Shaping a minibinder for a MarR family regulator

A leucine on one of the target's helices offers a greasy foothold, with an arginine about a turn away. The target is a MarR family winged helix-turn-helix transcriptional regulator from Nocardiaceae, and the binder is a helical miniprotein of 64 residues. All structures and outcomes here are computer predictions, and none is confirmed by experiment.

The target sequence: MRAWRGFIDGSQRLMGVLNRELQSAHDMSLAEYRILVMLSESPDGSVRMSDLADGVLSSRSRLTHQIRRMESEGMVERSQCVEDGRGVLAVLTNEGRRRLAEAAPTHLSGVRKYLIDLLSNQEMKAVADVFDKVDAAIGDRAIG

The starting binder: SEAERLLEKFKRAFGEEPPSPEFKEYVIRPLRAIAGDDPELKELARRVEEYFDELERRARERAQ

The two are predicted to dock like this:
Amino acid sequence: MRAWRGFIDGSQRLMGVLNRELQSAHDMSLAEYRILVMLSESPDGSVRMSDLADGVLSSRSRLTHQIRRMESEGMVERSQCVEDGRGVLAVLTNEGRRRLAEAAPTHLSGVRKYLIDLLSNQEMKAVADVFDKVDAAIGDRAIG
Amino acid sequence: SEAERLLEKFKRAFGEEPPSPEFKEYVIRPLRAIAGDDPELKELARRVEEYFDELERRARERAQ
Repeated sequence: MRAWRGFIDGSQRLMGVLNRELQSAHDMSLAEYRILVMLSESPDGSVRMSDLADGVLSSRSRLTHQIRRMESEGMVERSQCVEDGRGVLAVLTNEGRRRLAEAAPTHLSGVRKYLIDLLSNQEMKAVADVFDKVDAAIGDRAIG
Repeated sequence: SEAERLLEKFKRAFGEEPPSPEFKEYVIRPLRAIAGDDPELKELARRVEEYFDELERRARERAQ
């Protein structure tokens, strides 16, 4: 079926080119970029590690490796969750905010060039409607 | 300044074609979130919005 093949191959090629452009220009993966964005959307720049793993659709072990690397680069810090006492928070640093702002024009230009500007308004609505249906079928445990 | 340097990177990336209104929000809202309380990044968000507004105004003038 052409639509299914287009989605599978096209989405993988799109994510690949976005990742390569971030790596080339900023020494940052798309996964790291998404982590920084999710942290920045939290009011105090912090998110529980379990919630962050769910939000970026990653395993806890893979996320821990990514956070350790990002922490060594000064982009995030980890701290103990006061409310839970056992949970770990990932916290966006000022350097992380600056690195994200530095990378944002590259990423956003790519999203515009490789997807958004190619679509009509009708096609944009259709993409949103499709993934609303997919999300509903998978369940209510969407991360946000 | 850092805001001026980053603004120039945005201008190079987006060129002279205004984004759609929907994509403009997709850029500006996250830039404000990224800024938090950092005054340089708040200034960047403001300057990028002004830049998009200018591109939109110029595009309207060309369409007339």

In the starting model, that leucine, L108, meets F14 from the binder's first helix and F23, Y26 and V27 from its second. The binder's loop between these helices makes backbone hydrogen bonds to the arginine, R112. Farther along the site, binder I34 and L41 rest against target R97 and A101. Each trial alters the parent sequence, meaning the best design so far, and is judged against it.

In terms of binding, is the variant with E2L and K9S an improvement or a regression? A large predicted improvement. Both substitutions lie in the first helix. Leucine trades a salt bridge with target R98 for packing against it, while serine gives up the lysine's salt bridge to target E102 and only grazes P105. Elsewhere, binder F14 gains contact with target S109, and binder R29 pairs with target E41. Leucine may suit the hydrocarbon stem of the arginine, but neither substitution can be credited alone. Both enter the parent sequence.

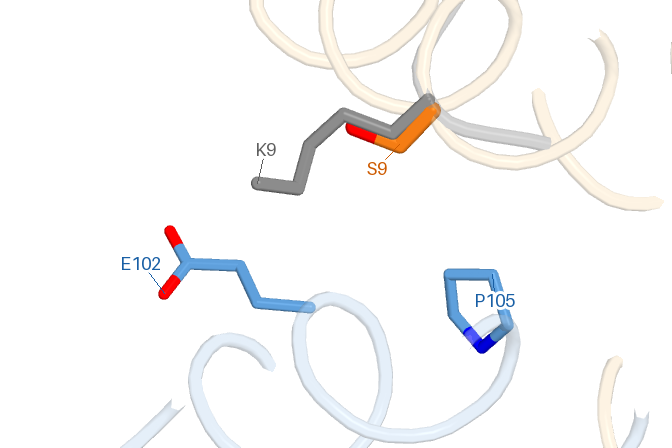
K9S near target E102 and P105, with the old side chain in gray, the new one in orange and target residues in blue. Dashes in these pictures mark polar contacts in a single prediction; the text goes by what most predictions agree on, which may be fewer bonds.

If you tried V27T, what outcome for binding would you anticipate? A decline, according to the prediction. Threonine at this second-helix position still touches target L108, but binder F14 loses contact with target S109. The two side chains have similar shapes, so the cost may come from placing a hydroxyl beside a nonpolar leucine.

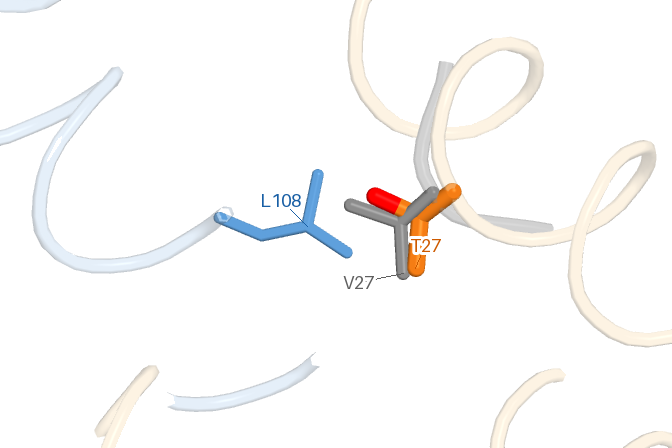
V27T beside target L108.

What happens to affinity when V27T and K42Q are introduced together? Predicted affinity falls. Threonine again meets target L108, and position 42, in the binder's third helix, has no lasting target contact with either side chain. Binder F14 and R29 lose their links to target S109 and E41, respectively. The glutamine does not rescue the threonine variant.

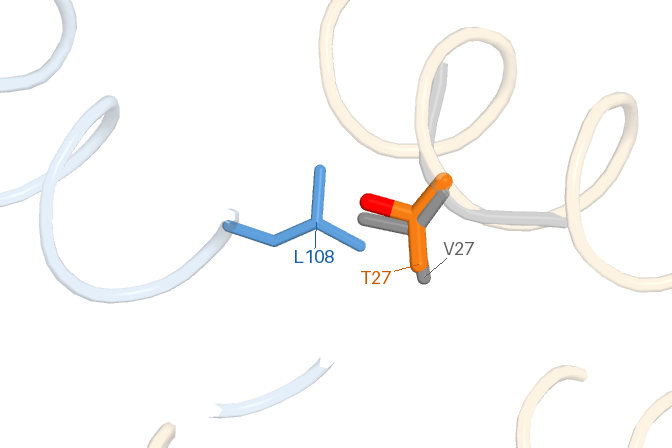
The V27T substitution of this pair, with target L108.

What's the likely effect of V27T with F52L? Likely a large loss in binding. Threonine stays against target L108, but binder F14 leaves target L108 and S109, and binder E17 loses its backbone hydrogen bond to target R112. Neither residue at position 52, in the third helix, steadily touches the target. Since this pair fares worse than V27T alone, the phenylalanine may support the binder's own fold.

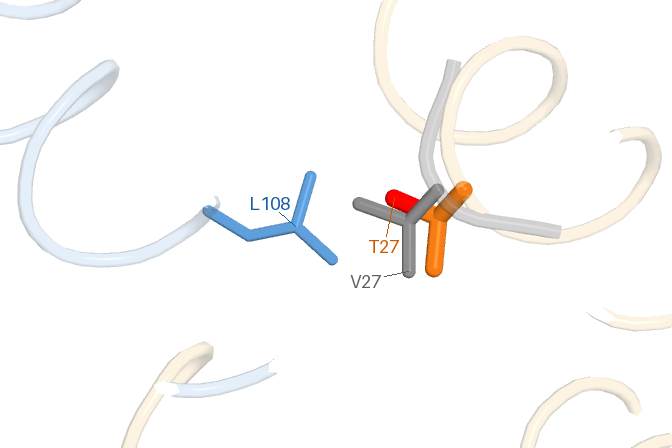
Target L108 next to the binder's V27T substitution.

If R5K and L44F were made, would you call the result a stronger or weaker binder? Weaker, as modelled. Lysine in the first helix does not keep the arginine's salt bridge to target E102, and phenylalanine in the third only brushes target A101 and P105. Despite small gains elsewhere, binder F10 loses target A104, and binder F14 loses target L108 and S109. Added bulk could be displacing the first helix, though this trial cannot separate the two substitutions.

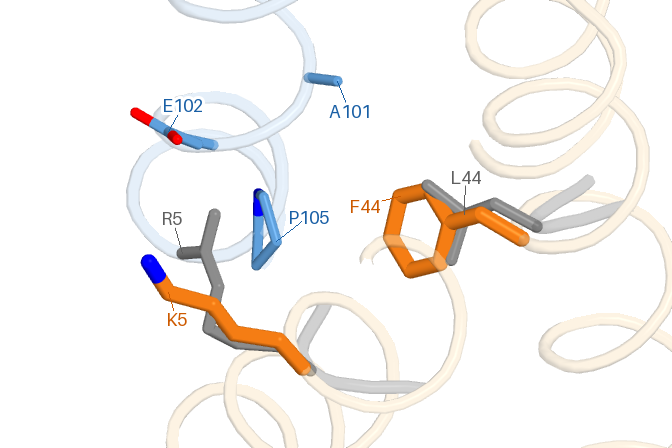
L44F and R5K with target A101, E102 and P105.

Is P19A with L41M a neutral change as far as binding goes? No, it is predicted to be strongly detrimental. Loop position 19 skims target R112 either way. In the third helix, leucine sits against target R97 and A101, whereas methionine keeps only a faint touch on A101. Binder F23 also parts from target V111 and I116. A poorer fit at 41, a looser loop without proline, or both could be responsible.

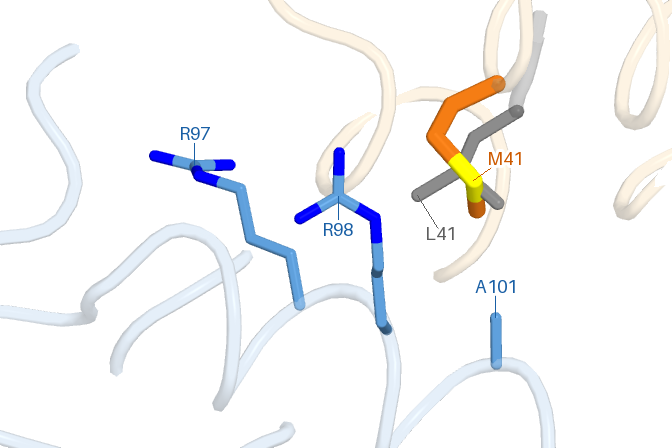
L41M near target R97, R98 and A101.

Is L41R an improvement or a regression over the parent sequence? A large regression in predicted binding. Arginine forms a hydrogen bond with target N94 and still lies against R97, but no longer covers A101. Binder I34 also loses its backbone hydrogen bond to target R97. This spot seems to prefer compact nonpolar packing, and a positive charge may be unwelcome beside the target's arginines.

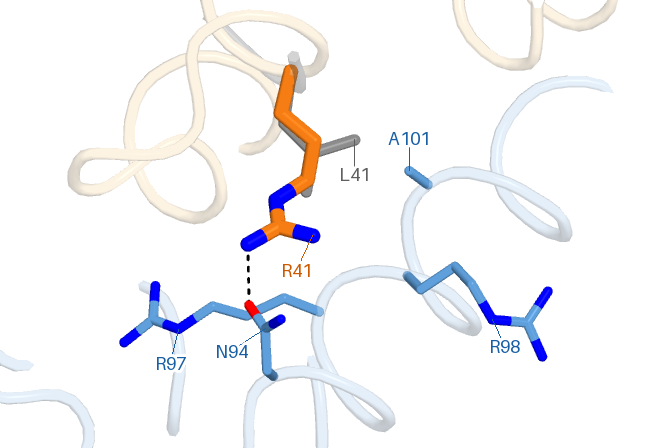
L41R among target N94, R97, R98 and A101.

If you tried I34R and A35M, what would you anticipate? A steep decline in computed binding. In the second helix, isoleucine nestles against target R97, L100 and A101. Arginine keeps L100 and the backbone bond to R97, but its other packing shifts to target V37 and S40. Position 35 hardly reaches the target before or after. Losing the branched side chain's fit is a plausible cause, although the methionine may contribute.

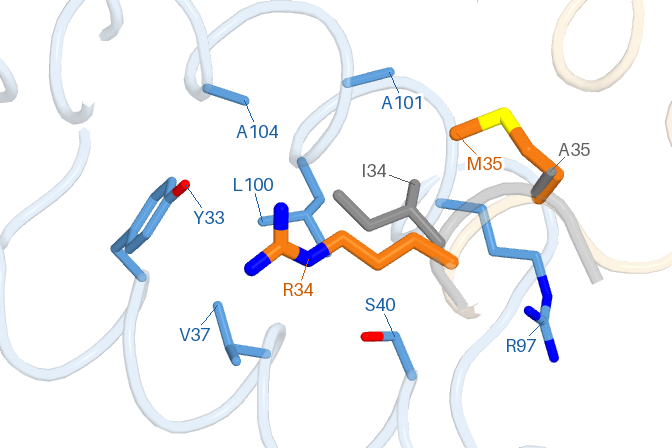
I34R and A35M with target residues including V37, S40, R97, L100 and A101.

What happens to affinity when R46E is introduced? Predicted affinity holds steady. This third-helix position makes no stable target contact with either charge. The salt bridge from binder R29 to target E41 disappears, which suggests that it adds little. The parent sequence keeps R46.

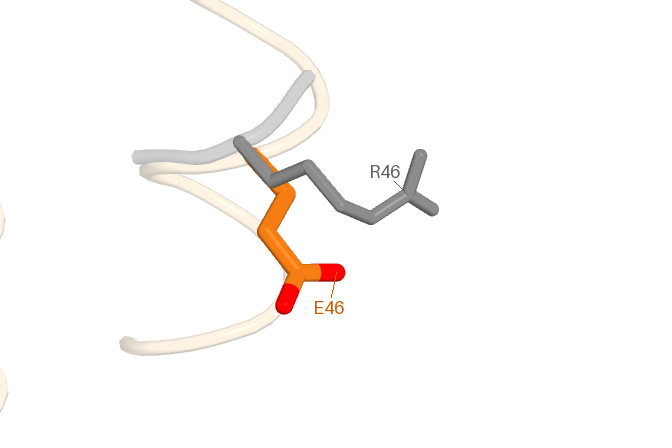
R46E, with no target residue near enough to be drawn.

What's the likely effect of A13W with F14I? Likely a large loss in binding. In the first helix, tryptophan exchanges alanine's contact with target P105 for contacts with L108, S109 and R112. Isoleucine barely reaches R112, whereas phenylalanine lies against all three. Binder E17 and P18 both lose their backbone bonds to target R112, so moving the aromatic bulk by one position may unseat the neighboring loop.

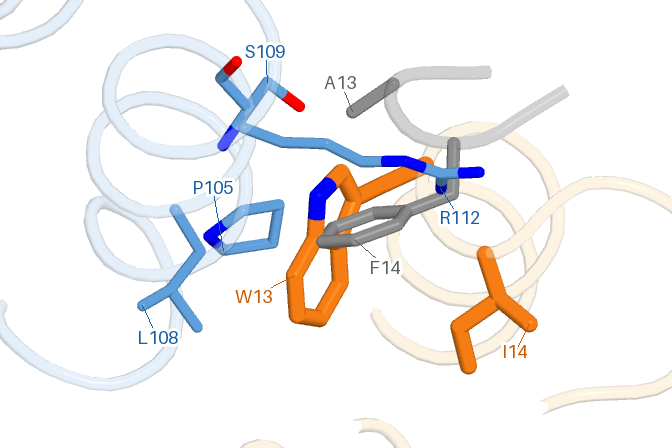
A13W and F14I beside target P105, L108, S109 and R112.

If P30L were made, would the binder be stronger or weaker? Stronger, by prediction. Proline in the second helix has no steady target contact, while leucine reaches target V37 and L108. Binder F10 now joins the packing on L108 too, although binder F14's backbone bond to target R112 and the R29 salt bridge are lost. Leucine probably extends the nonpolar patch, and removing proline may also ease the helix. P30L joins the parent sequence.

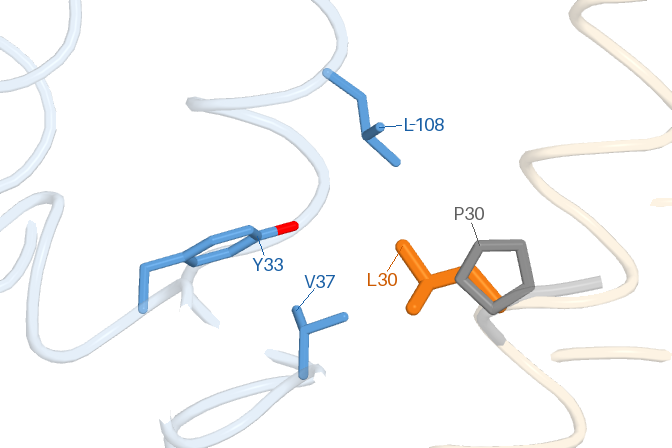
P30L near target Y33, V37 and L108.

Is L2V a neutral change? Yes, it is predicted to be neutral. Valine near the start of the first helix leans on target R98 as leucine does, so a smaller nonpolar side chain seems sufficient. The parent sequence retains L2.

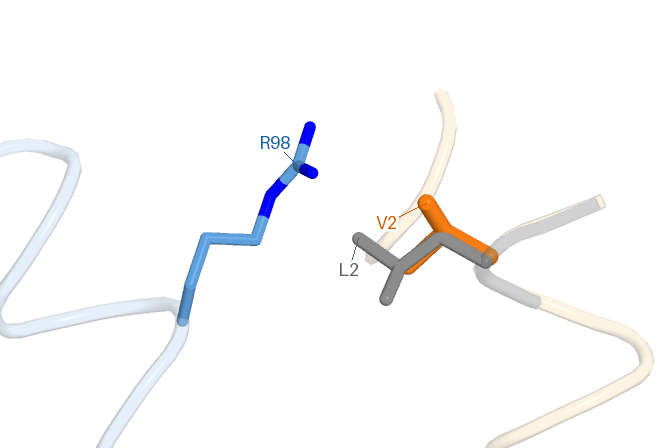
L2V beside target R98.

Is the E17W variant an improvement or a regression? Neither; its computed binding is on par. This loop residue keeps its backbone hydrogen bond to target R112, an interaction that should need no particular side chain. The large ring finds no new contact and is not carried forward.

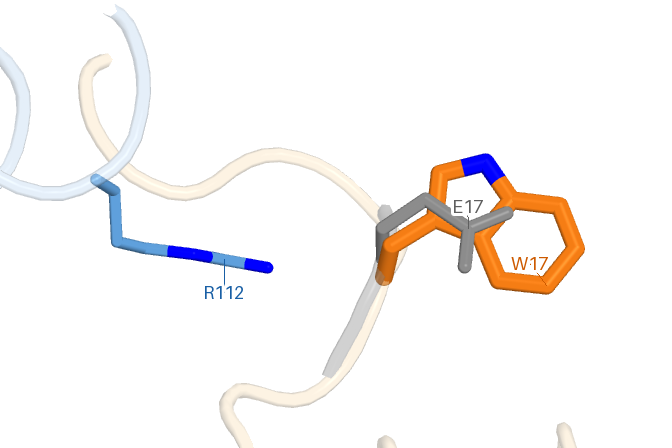
E17W next to target R112.

If you tried L6K and E17Y, what outcome would you anticipate? A decline in predicted binding. Tyrosine preserves the loop's backbone bond to target R112. Lysine in the first helix still touches target A101 and forms a salt bridge with E102, but binder R5 loses its own bridge there, and binder F10 comes away from target A104 and L108. Given the tolerance for tryptophan at 17, lysine is the likelier cause, though it is not tested alone.

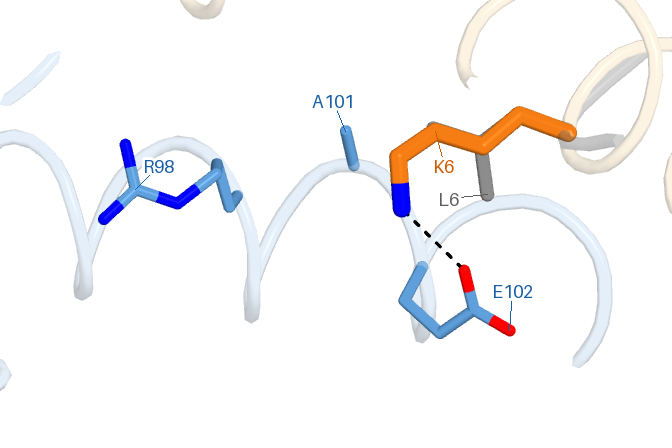
L6K with target R98, A101 and E102.

What happens to affinity with E17D? It is expected to hold steady. The shorter acid maintains the loop's backbone bond to target R112. Binder F10 loses target A104 at no evident cost, so that contact alone is unlikely to be decisive. E17 stays in the parent sequence.

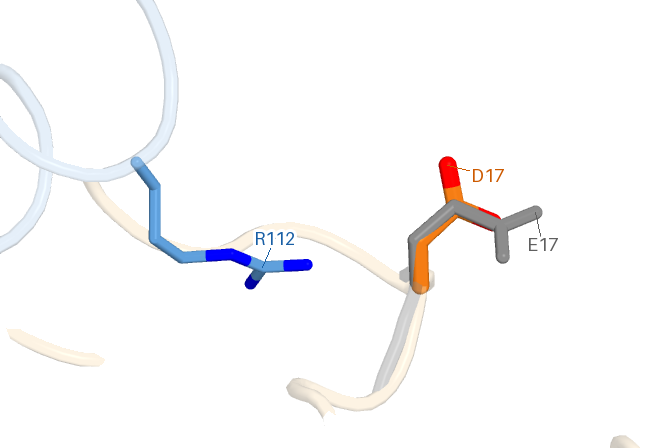
E17D beside target R112.

What's the likely effect of D38R? Likely no real change. Aspartate, in the loop before the third helix, only grazes target R98. Arginine hydrogen bonds to target N94 and lies against R97, but thereby brings two positive charges together. The gains and the repulsion may cancel, and the substitution is not kept.

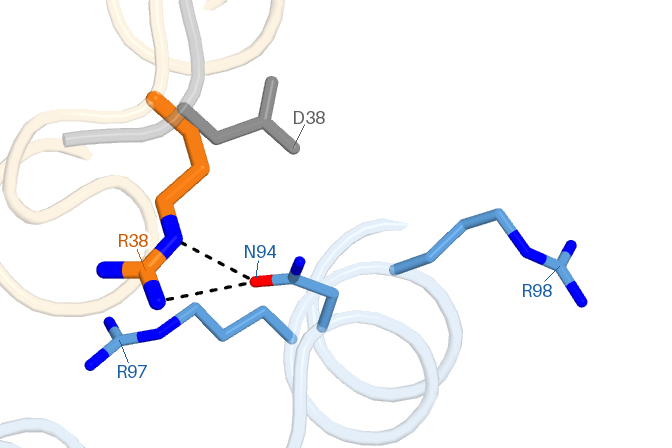
D38R near target N94, R97 and R98.

If P19Y and I34V were made, would you call the result stronger or weaker? Weaker in the model. Tyrosine in the loop makes only glancing contact with target R112, and valine keeps the isoleucine's target partners, R97, L100 and A101. These local contacts do not explain the decline. Farther off, binder F10 loses target A104 and L108, and binder F14 loses target S109, a shift that either substitution could cause.

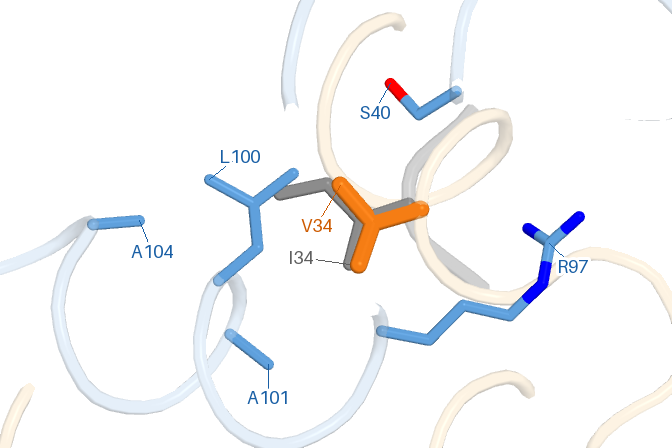
I34V among target S40, R97, L100, A101 and A104.

Is F14Y neutral as far as binding goes? No, it is predicted to be detrimental. Tyrosine in the first helix hydrogen bonds to target R112 and stays against it, but lets go of L108 and S109. Binder L6 and F10 lose some packing as well. The added hydroxyl appears to draw the ring off the nonpolar patch, a cost that the new bond does not repay.

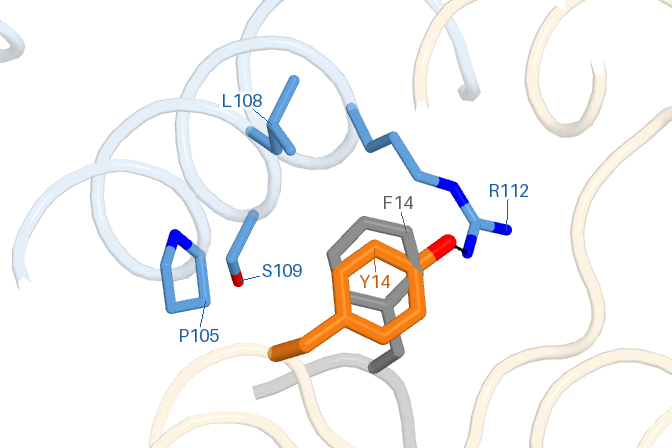
F14Y with target P105, L108, S109 and R112.

Is the R5Y variant an improvement or a regression? Neither; it is predicted to perform on par. Tyrosine in the first helix has no regular target contact, so the salt bridge to target E102 goes, as does binder L6's contact with target A101. The bridge seems dispensable, which hints that L44F is the costlier partner of R5K, although that trial uses an earlier parent sequence. R5 is retained.

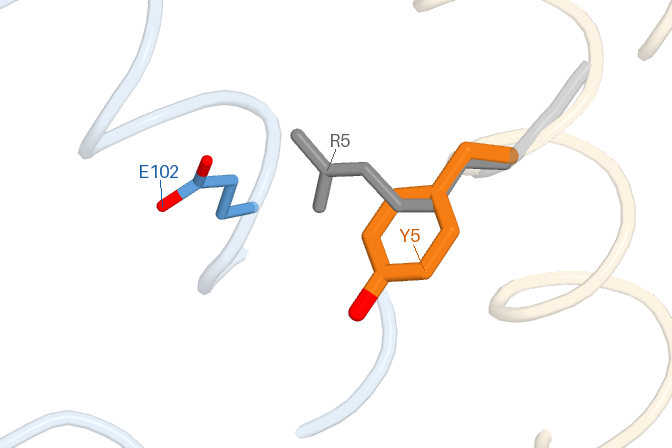
R5Y near target E102.

The best design overall carries E2L, K9S and P30L, and it is predicted to bind far better than the starting binder, with a confidently modelled interface.

Its sequence: SLAERLLESFKRAFGEEPPSPEFKEYVIRLLRAIAGDDPELKELARRVEEYFDELERRARERAQ

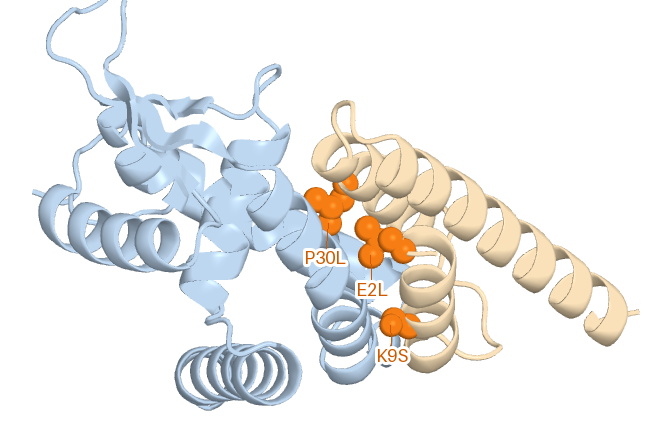
The whole final complex, with the target in pale blue, the binder in pale orange and the side chains that differ from the start as orange spheres.

What does this target want from a binder? The predictions favor nonpolar cover around target L108, supplied by binder F10, F14, F23, Y26, V27 and L30, with the last also reaching target V37. Around target R97, L100 and A101 they favor branched hydrophobic side chains, isoleucine at binder position 34 and leucine at 41. In the first helix, leucine or valine at 2 suits target R98, leucine at 6 suits target A101 and E102, and a small serine is accommodated at 9. Binder loop positions 17 and 18 hold target R112 through backbone bonds, leaving the side chain at 17 fairly free.

The predictions disfavor adding a hydroxyl at binder position 14 or 27, or an arginine at 41. Paired substitutions also warn, less certainly, against charges at 6 and 34, extra bulk at 13 and 44, and replacing P19 or F52. Charge at 5, 38 and 46 appears to matter little, and a new hydrogen bond or salt bridge is not favored when it comes at the expense of nonpolar packing.